Q: The target is a chloroplastic pentatricopeptide repeat-containing protein from Sesamum radiatum.

Target sequence: MISAYSKYGSVESAKELYDQMAEKDLLLYNAMIACFAQNNRAKEALQLFDEMLKPNANVQPDKMTLASAISACSQLGDSKYGTWIETYMRELGIGMDDHLATSFIDLYAKCGNIDKAHELFKSLQKGI

Starting antibody Fv, numbered sequentially along each chain: VH: EVQLVESGGGLIQPGGSLRLSCAASGLNINKGAMSWVRQAPGKGLEWVSVIRGGGNTHYADSVKGRFTISRDNSKNTLYLQMNSLRAEDTAVYYCARFGIRDYSWGQGTLVTVSS VL: DIQMTQSPSSLSASVGDRVTITCQASQDVSYLLNWYQQKPGKAPKLLIYDADDLETGVPSRFSGSGSGTDFTFTISSLQPEDIATYYCQQIDGAPYTFGQGTRLEIK

A model of the two together, with the target as the first chain:
Amino acid sequence: MISAYSKYGSVESAKELYDQMAEKDLLLYNAMIACFAQNNRAKEALQLFDEMLKPNANVQPDKMTLASAISACSQLGDSKYGTWIETYMRELGIGMDDHLATSFIDLYAKCGNIDKAHELFKSLQKGI
Amino acid sequence: EVQLVESGGGLIQPGGSLRLSCAASGLNINKGAMSWVRQAPGKGLEWVSVIRGGGNTHYADSVKGRFTISRDNSKNTLYLQMNSLRAEDTAVYYCARFGIRDYSWGQGTLVTVSS
Amino acid sequence: DIQMTQSPSSLSASVGDRVTITCQASQDVSYLLNWYQQKPGKAPKLLIYDADDLETGVPSRFSGSGSGTDFTFTISSLQPEDIATYYCQQIDGAPYTFGQGTRLEIK
């Protein structure tokens, strides 16, 4: 439902649906964060991601969450938060798959960290 | 509200062993990195060991081979097994969470290694 | 290992003064540096994470800046309750080393 509203450019309708939900599960967080990230609302995407990171939150980010958060970092040019997310993945033991690696390559390239983007690109080609 | 409660400290002779426990509530110890940090009397903070969410571990050189970090996920409890204790291991030992927007410390437990 | 060199090791200042503490890493740690306040007999309290982000509930007179190897911690207007020892810590890689500490006193 939220994905359909995002596809048709109705972020406010998706937000209203999200706000009506009594329980926020991982699927709902992922859908809304992706909606914000895909509709040039990167700051709101990261604010929602921050809510998931709180110690009292009932959910934990997965690879889909991280991909959307990194996309939002790319739109904002926020290499600091993106670097932190990479560290967060290490501390949780979440592996870098091809989708996440592509998202980080885009972030680092857009932020001018070409050496890091190149390293990841080489790693992706070798790991395939 | 996150709570980390250390226990198991005490007075021990050089060469002895102790096992420290850190009971956690308000967070899940297997969902991120957990560390032990120590502070000798009147001295600064020294990181000791970490166990990460994926289970891999690292140790400070000063304790490698003598200390073992572990966890029991069913009890939500972190452990530090300390063997071959030396006088320089005398410190308050804290358990702590770093690196995941949940920066929590326990109150510490004192370990004194003395003849 | 990444060494953290903190300066000064101690300082005294008057209430209302601007206080600055620096921390230098032996290699690039990006933004992965925390600042802690520790009062006698207490566990360290996080003030600043990721170089410049203020922890929830920490007064706005505390701030951090820097990246890479050179970091600064600032108290814009010193208060009596700020008497403590302050530590930096890098979290880029194990061992997650601390600076040696800065003891802050009020004149």

A: All structures here, and all gains or losses in binding, are computed rather than measured.

Q: VH D102 packs against target P55, and VH Y103 grazes target W84. How does predicted affinity change with D102->N and Y103->S in CDR-H3?

A: It falls, so the starting design remains the parent sequence. No reliable pose emerges to show which mutation is responsible.

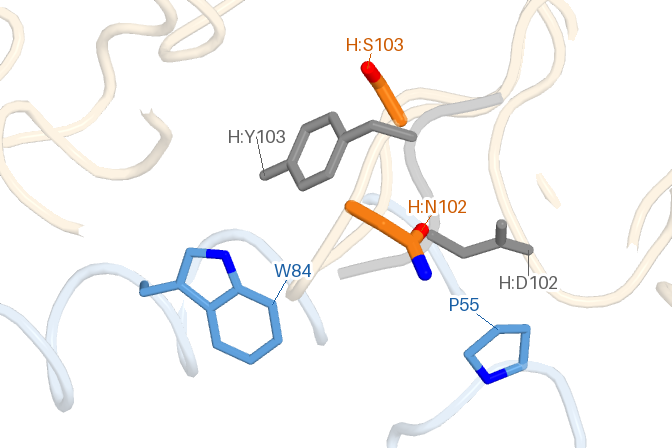
VH D102->N and Y103->S overlaid on the parent pose near target P55 and W84, with old side chains gray, new ones orange and target residues blue. Dashes in these pictures mark polar contacts in a single prediction; the text follows the consensus of the predictions, so the two can differ.

Q: VH R52 forms a salt bridge with target E91, close to target R90, and VL D52 forms one with target K80. Weaker or stronger with VH R52->S and VL D52->G?

A: Weaker, by prediction, and both are dropped. The pose is uncertain, but removing charged partners for target E91 and K80 is a plausible cause.

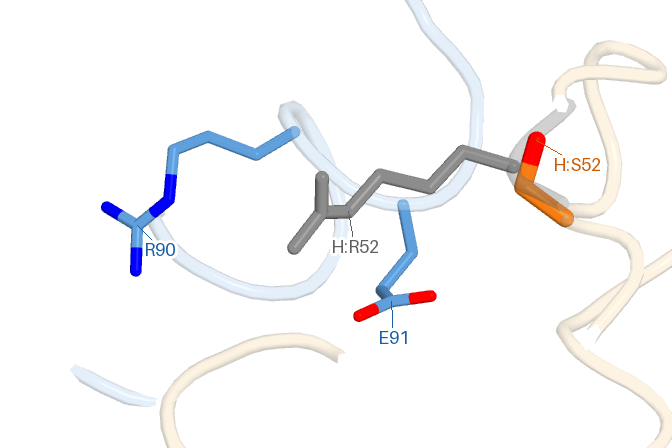
VH R52->S beside target R90 and E91.

Q: Does VH Y103->M alone, replacing that light touch on target W84, improve or worsen binding?

A: Neither; the prediction looks neutral, and the parent sequence keeps tyrosine. Methionine finds no lasting contact, while VL D50 gains packing against target K80. The tyrosine ring probably contributes little.

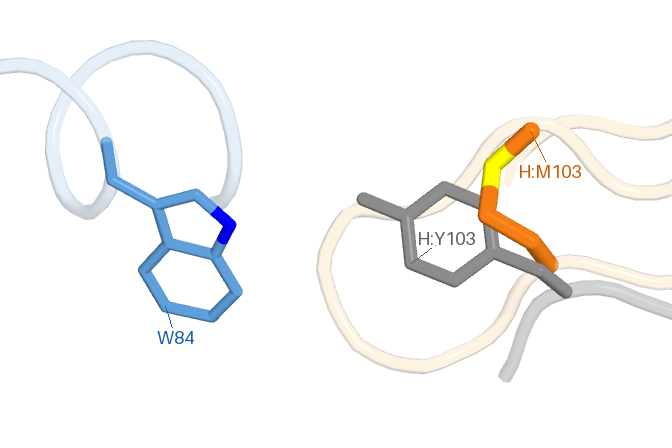
VH Y103->M near target W84.

Q: VH I100, in CDR-H3, rests against target Y88. What does I100->T do to predicted affinity?

A: It rises, and this variant becomes the parent sequence. Threonine only brushes target W84 and Y88. VL L32 gains packing against target T83, while VH R101 loses a hydrogen bond to target Y81. A smaller, polar residue may fit better here, though these contacts do not clearly explain the gain.

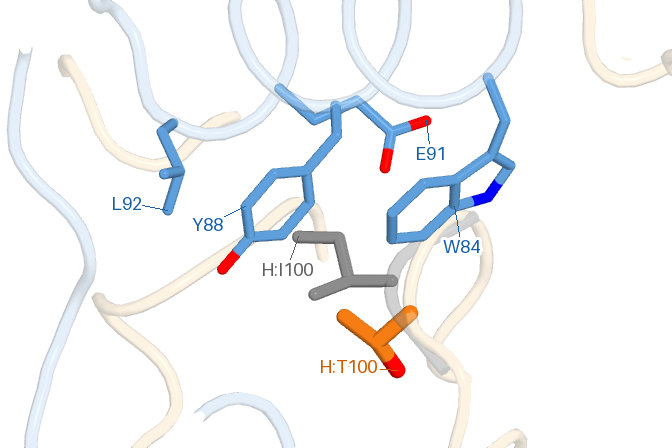
VH I100->T among target W84, Y88, E91 and L92.

Q: VH K31 contacts target Q60, and VH R101 lies against target Y81 and W84. Is binding weaker or stronger with K31->G and R101->H?

A: Much weaker in the prediction, so neither is kept. There is no dependable pose. Both mutations shorten long, positive side chains, so lost reach or charge could be the cause.

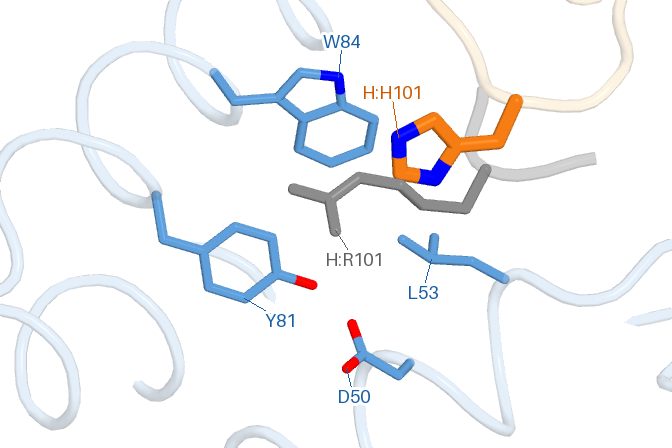
VH R101->H with target D50, L53, Y81 and W84.

Q: VL S30, in CDR-L1, just skims target T83. Can you tell me whether VL S30->D, together with VH K31->R beside target Q60, improves or worsens binding?

A: It improves predicted binding, and both join the parent sequence. VL D30 packs against target T83 and forms a salt bridge with target K116, while VH R31 still contacts target Q60. Elsewhere, VH R101 gains packing with target L53, and VL L32 loses it with target T87. The new charge pair may explain the gain, but neither mutation is tested alone.

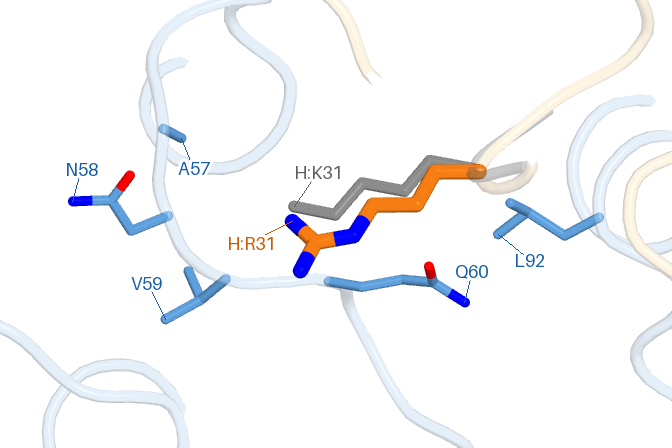
VH K31->R near target N58, Q60 and L92.

Q: VL D30 now pairs with target K116, and VL D53, in CDR-L2, with target K80. Describe the change in predicted affinity from D30->E and D53->T.

A: It falls, and both aspartates stay. VL E30 keeps the salt bridge and adds a hydrogen bond to target T83, but VL T53 offers target K80 only a hydrogen bond. Losing that charge pair seems the likelier cost.

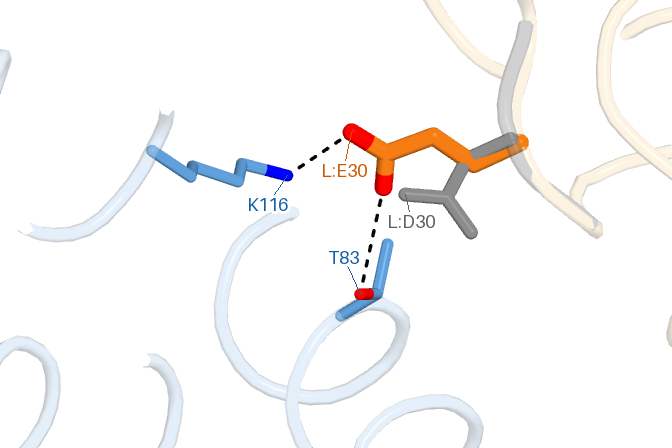
VL D30->E beside target T83 and K116.

Q: VH G54 makes a backbone hydrogen bond with target L92. VH R101 forms a salt bridge with target D50 and packs against target L53, Y81 and W84. Weaker or stronger with G54->Q and R101->I?

A: Weaker, as modelled, so the parent sequence stands. VH Q54 keeps the backbone bond and touches target I94. VH I101 packs against target W84 and Y88 but cannot pair with target D50, and the bridge from VH R52 to target E91 also disappears. These losses probably outweigh new hydrogen bonds from VH R31.

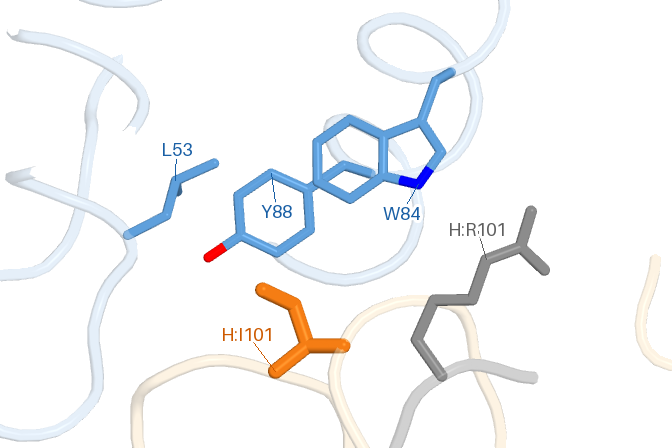
VH R101->I near target L53, W84 and Y88, with the parent overlaid on the new pose.

Q: VH G32, in CDR-H1, scarcely meets target E91 and L92. Does G32->Y improve or worsen binding?

A: It worsens predicted binding, so glycine stays. The tyrosine only grazes target K54, P55 and L92. VH R31 gains a hydrogen bond to the backbone of target N58, but VH R101 and D102 lose their packing with target L53 and P55, respectively. The ring appears to disturb CDR-H3 while adding little.

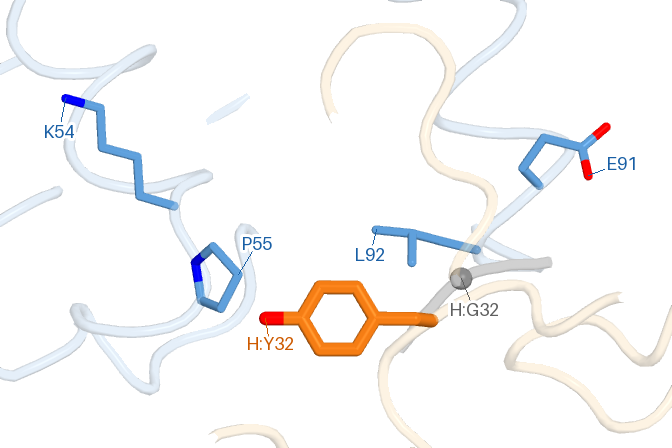
VH G32->Y with target K54, P55, E91 and L92.

Q: VH R52 and R101 pair with target E91 and D50, while VH G54 and T100 hydrogen-bond to target L92 and W84 in the current parent sequence. What happens to predicted affinity with R52->G, G54->Y, T100->L and R101->W?

A: It falls sharply, and none is carried forward. Without a trustworthy pose the cause is unclear, though removing both arginines while adding bulk could cost charge pairing and fit together.

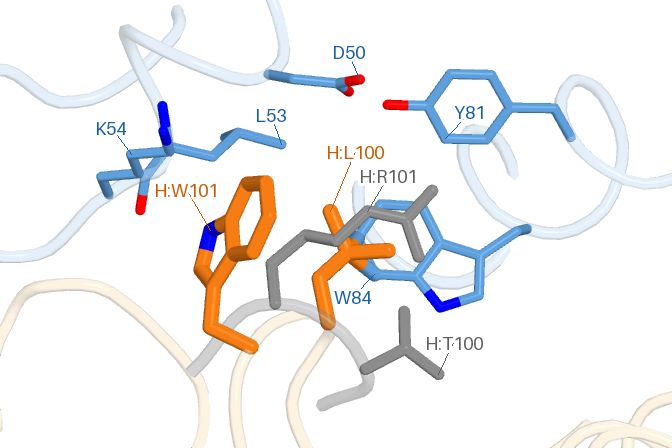
VH R101->W and T100->L near target D50, Y81 and W84.

Q: VH T100 has that hydrogen bond to target W84, and VH D102 sits against target P55. Weaker or stronger with T100->I and D102->S?

A: Predicted binding is weaker, leaving the parent sequence unchanged. Isoleucine trades the hydrogen bond for packing, serine hardly reaches target P55, and VH R101 loses its packing with target W84. This fits the earlier preference for threonine, although D102->S may share the blame.

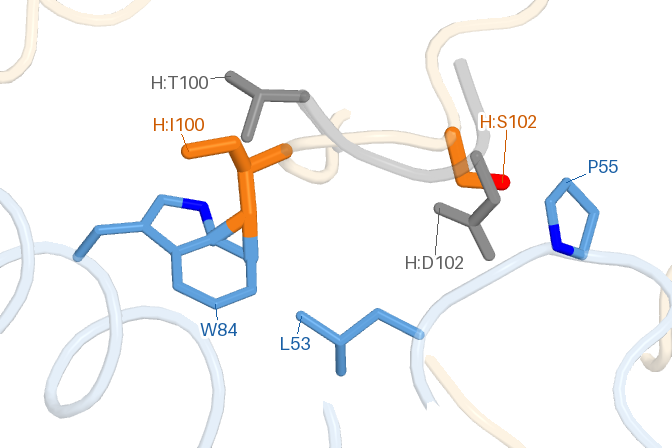
VH T100->I and D102->S with target L53, P55 and W84.

Q: VL Y31 packs against target K80, the salt-bridge partner of VL D53. Do Y31->R and D53->K improve or worsen binding?

A: They worsen predicted binding greatly and are discarded. No convincing pose is found, but positive side chains placed around target K80 would probably repel it.

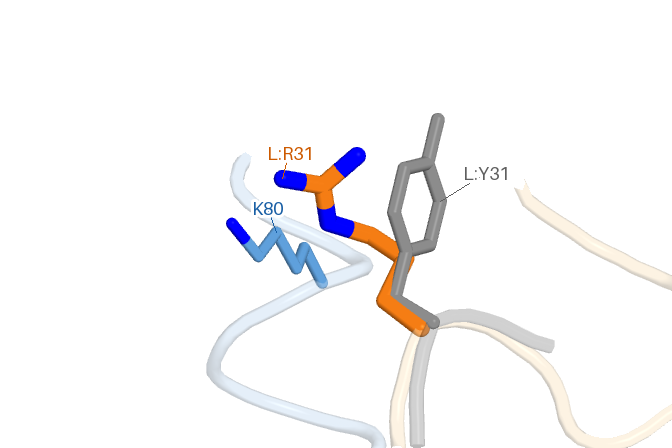
VL Y31->R overlaid on the parent pose beside target K80.

Q: VH R31 contacts target Q60, VH G32 brushes target E91 and L92, VH G54 bonds to the backbone of target L92, and VL D53 pairs with target K80. How does predicted affinity respond to VH R31->H, G32->H and G54->H with VL D53->Y?

A: It drops steeply, so the parent sequence is retained. The pose is unresolved. Bulk at VH 32 and loss of the VL 53 charge both accompany earlier declines, so either may contribute.

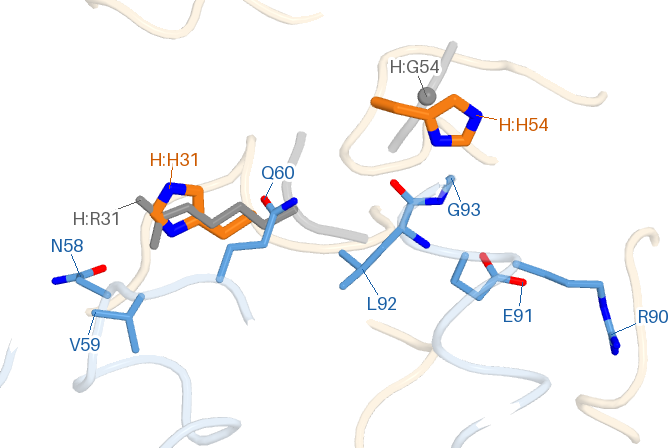
VH R31->H and G54->H near target Q60, E91, L92 and G93.

Q: VH A33 packs against target E91, and VH G54 has its backbone bond to target L92. VL D30 pairs with target K116, and VL L32 lies against target T83 and W84. Weaker or stronger with VH A33->G and G54->N plus VL D30->S and L32->R?

A: Stronger, by prediction, and all are kept. VH G33 makes a backbone hydrogen bond with target E91. VH N54 retains the bond to target L92 and adds one to the backbone of target G93. VL S30 gives up its salt bridge but hydrogen-bonds to target T83. VL R32 forms a salt bridge with target E86 and hydrogen bonds to target T87 and the T83 backbone, despite the nearby positive charges of target R90 and K116.

Elsewhere, the VL I91 backbone gains a bond to target R90, while CDR-H3 loses packing with target L53 and P55. The richer polar network plausibly outweighs the losses, though no single mutation can be credited.

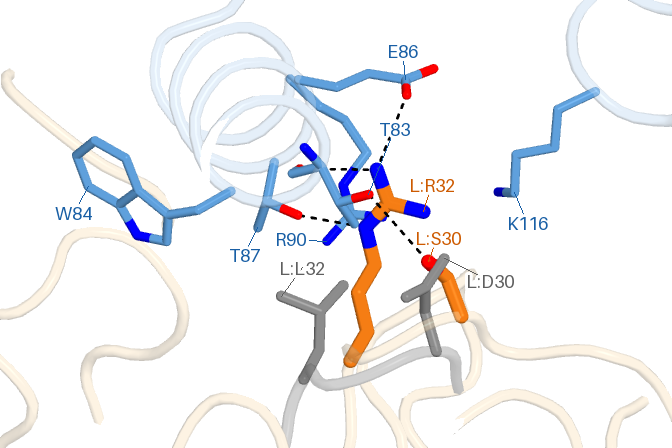
VL L32->R and D30->S among target T83, E86, T87, R90 and K116.

Q: Which design is best overall?

A: That last variant, predicted to bind far better than the start, with a confidently modelled interface. It carries VH K31->R, A33->G, G54->N and I100->T plus VL L32->R, with VL 30 back to serine.

Final sequence: VH: EVQLVESGGGLIQPGGSLRLSCAASGLNINRGGMSWVRQAPGKGLEWVSVIRGNGNTHYADSVKGRFTISRDNSKNTLYLQMNSLRAEDTAVYYCARFGTRDYSWGQGTLVTVSS VL: DIQMTQSPSSLSASVGDRVTITCQASQDVSYRLNWYQQKPGKAPKLLIYDADDLETGVPSRFSGSGSGTDFTFTISSLQPEDIATYYCQQIDGAPYTFGQGTRLEIK

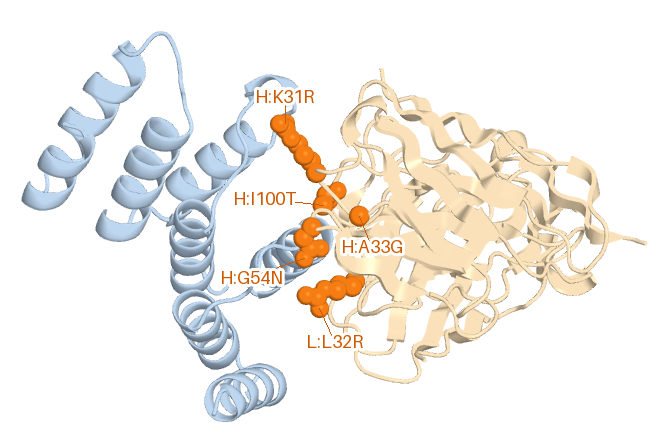
The final complex, with the target pale blue, the binder pale orange and side chains that differ from the start as orange spheres.

Q: What does this target want from a binder?

A: The predictions favor matched charges: aspartates at VL 52 and 53 for target K80, and arginines at VH 52, VH 101 and VL 32 for target E91, D50 and E86, respectively. Tyrosines at VL 31 and 96 add packing around target K80 and E91.

They also favor small or polar residues where the loops approach closely. That means threonine at VH 100, the only gain isolated by a single mutation, glycines at VH 32 and 33, and asparagine at VH 54, with VH G33, G53 and N54 bonding to the target backbone from E91 to G93. The salt bridge to target K116 appears dispensable in the final setting.

Although most of the evidence comes from combined mutations, the predictions favor avoiding positive charge beside target K80, a large ring at VH 32, and replacement of VH R52 or R101.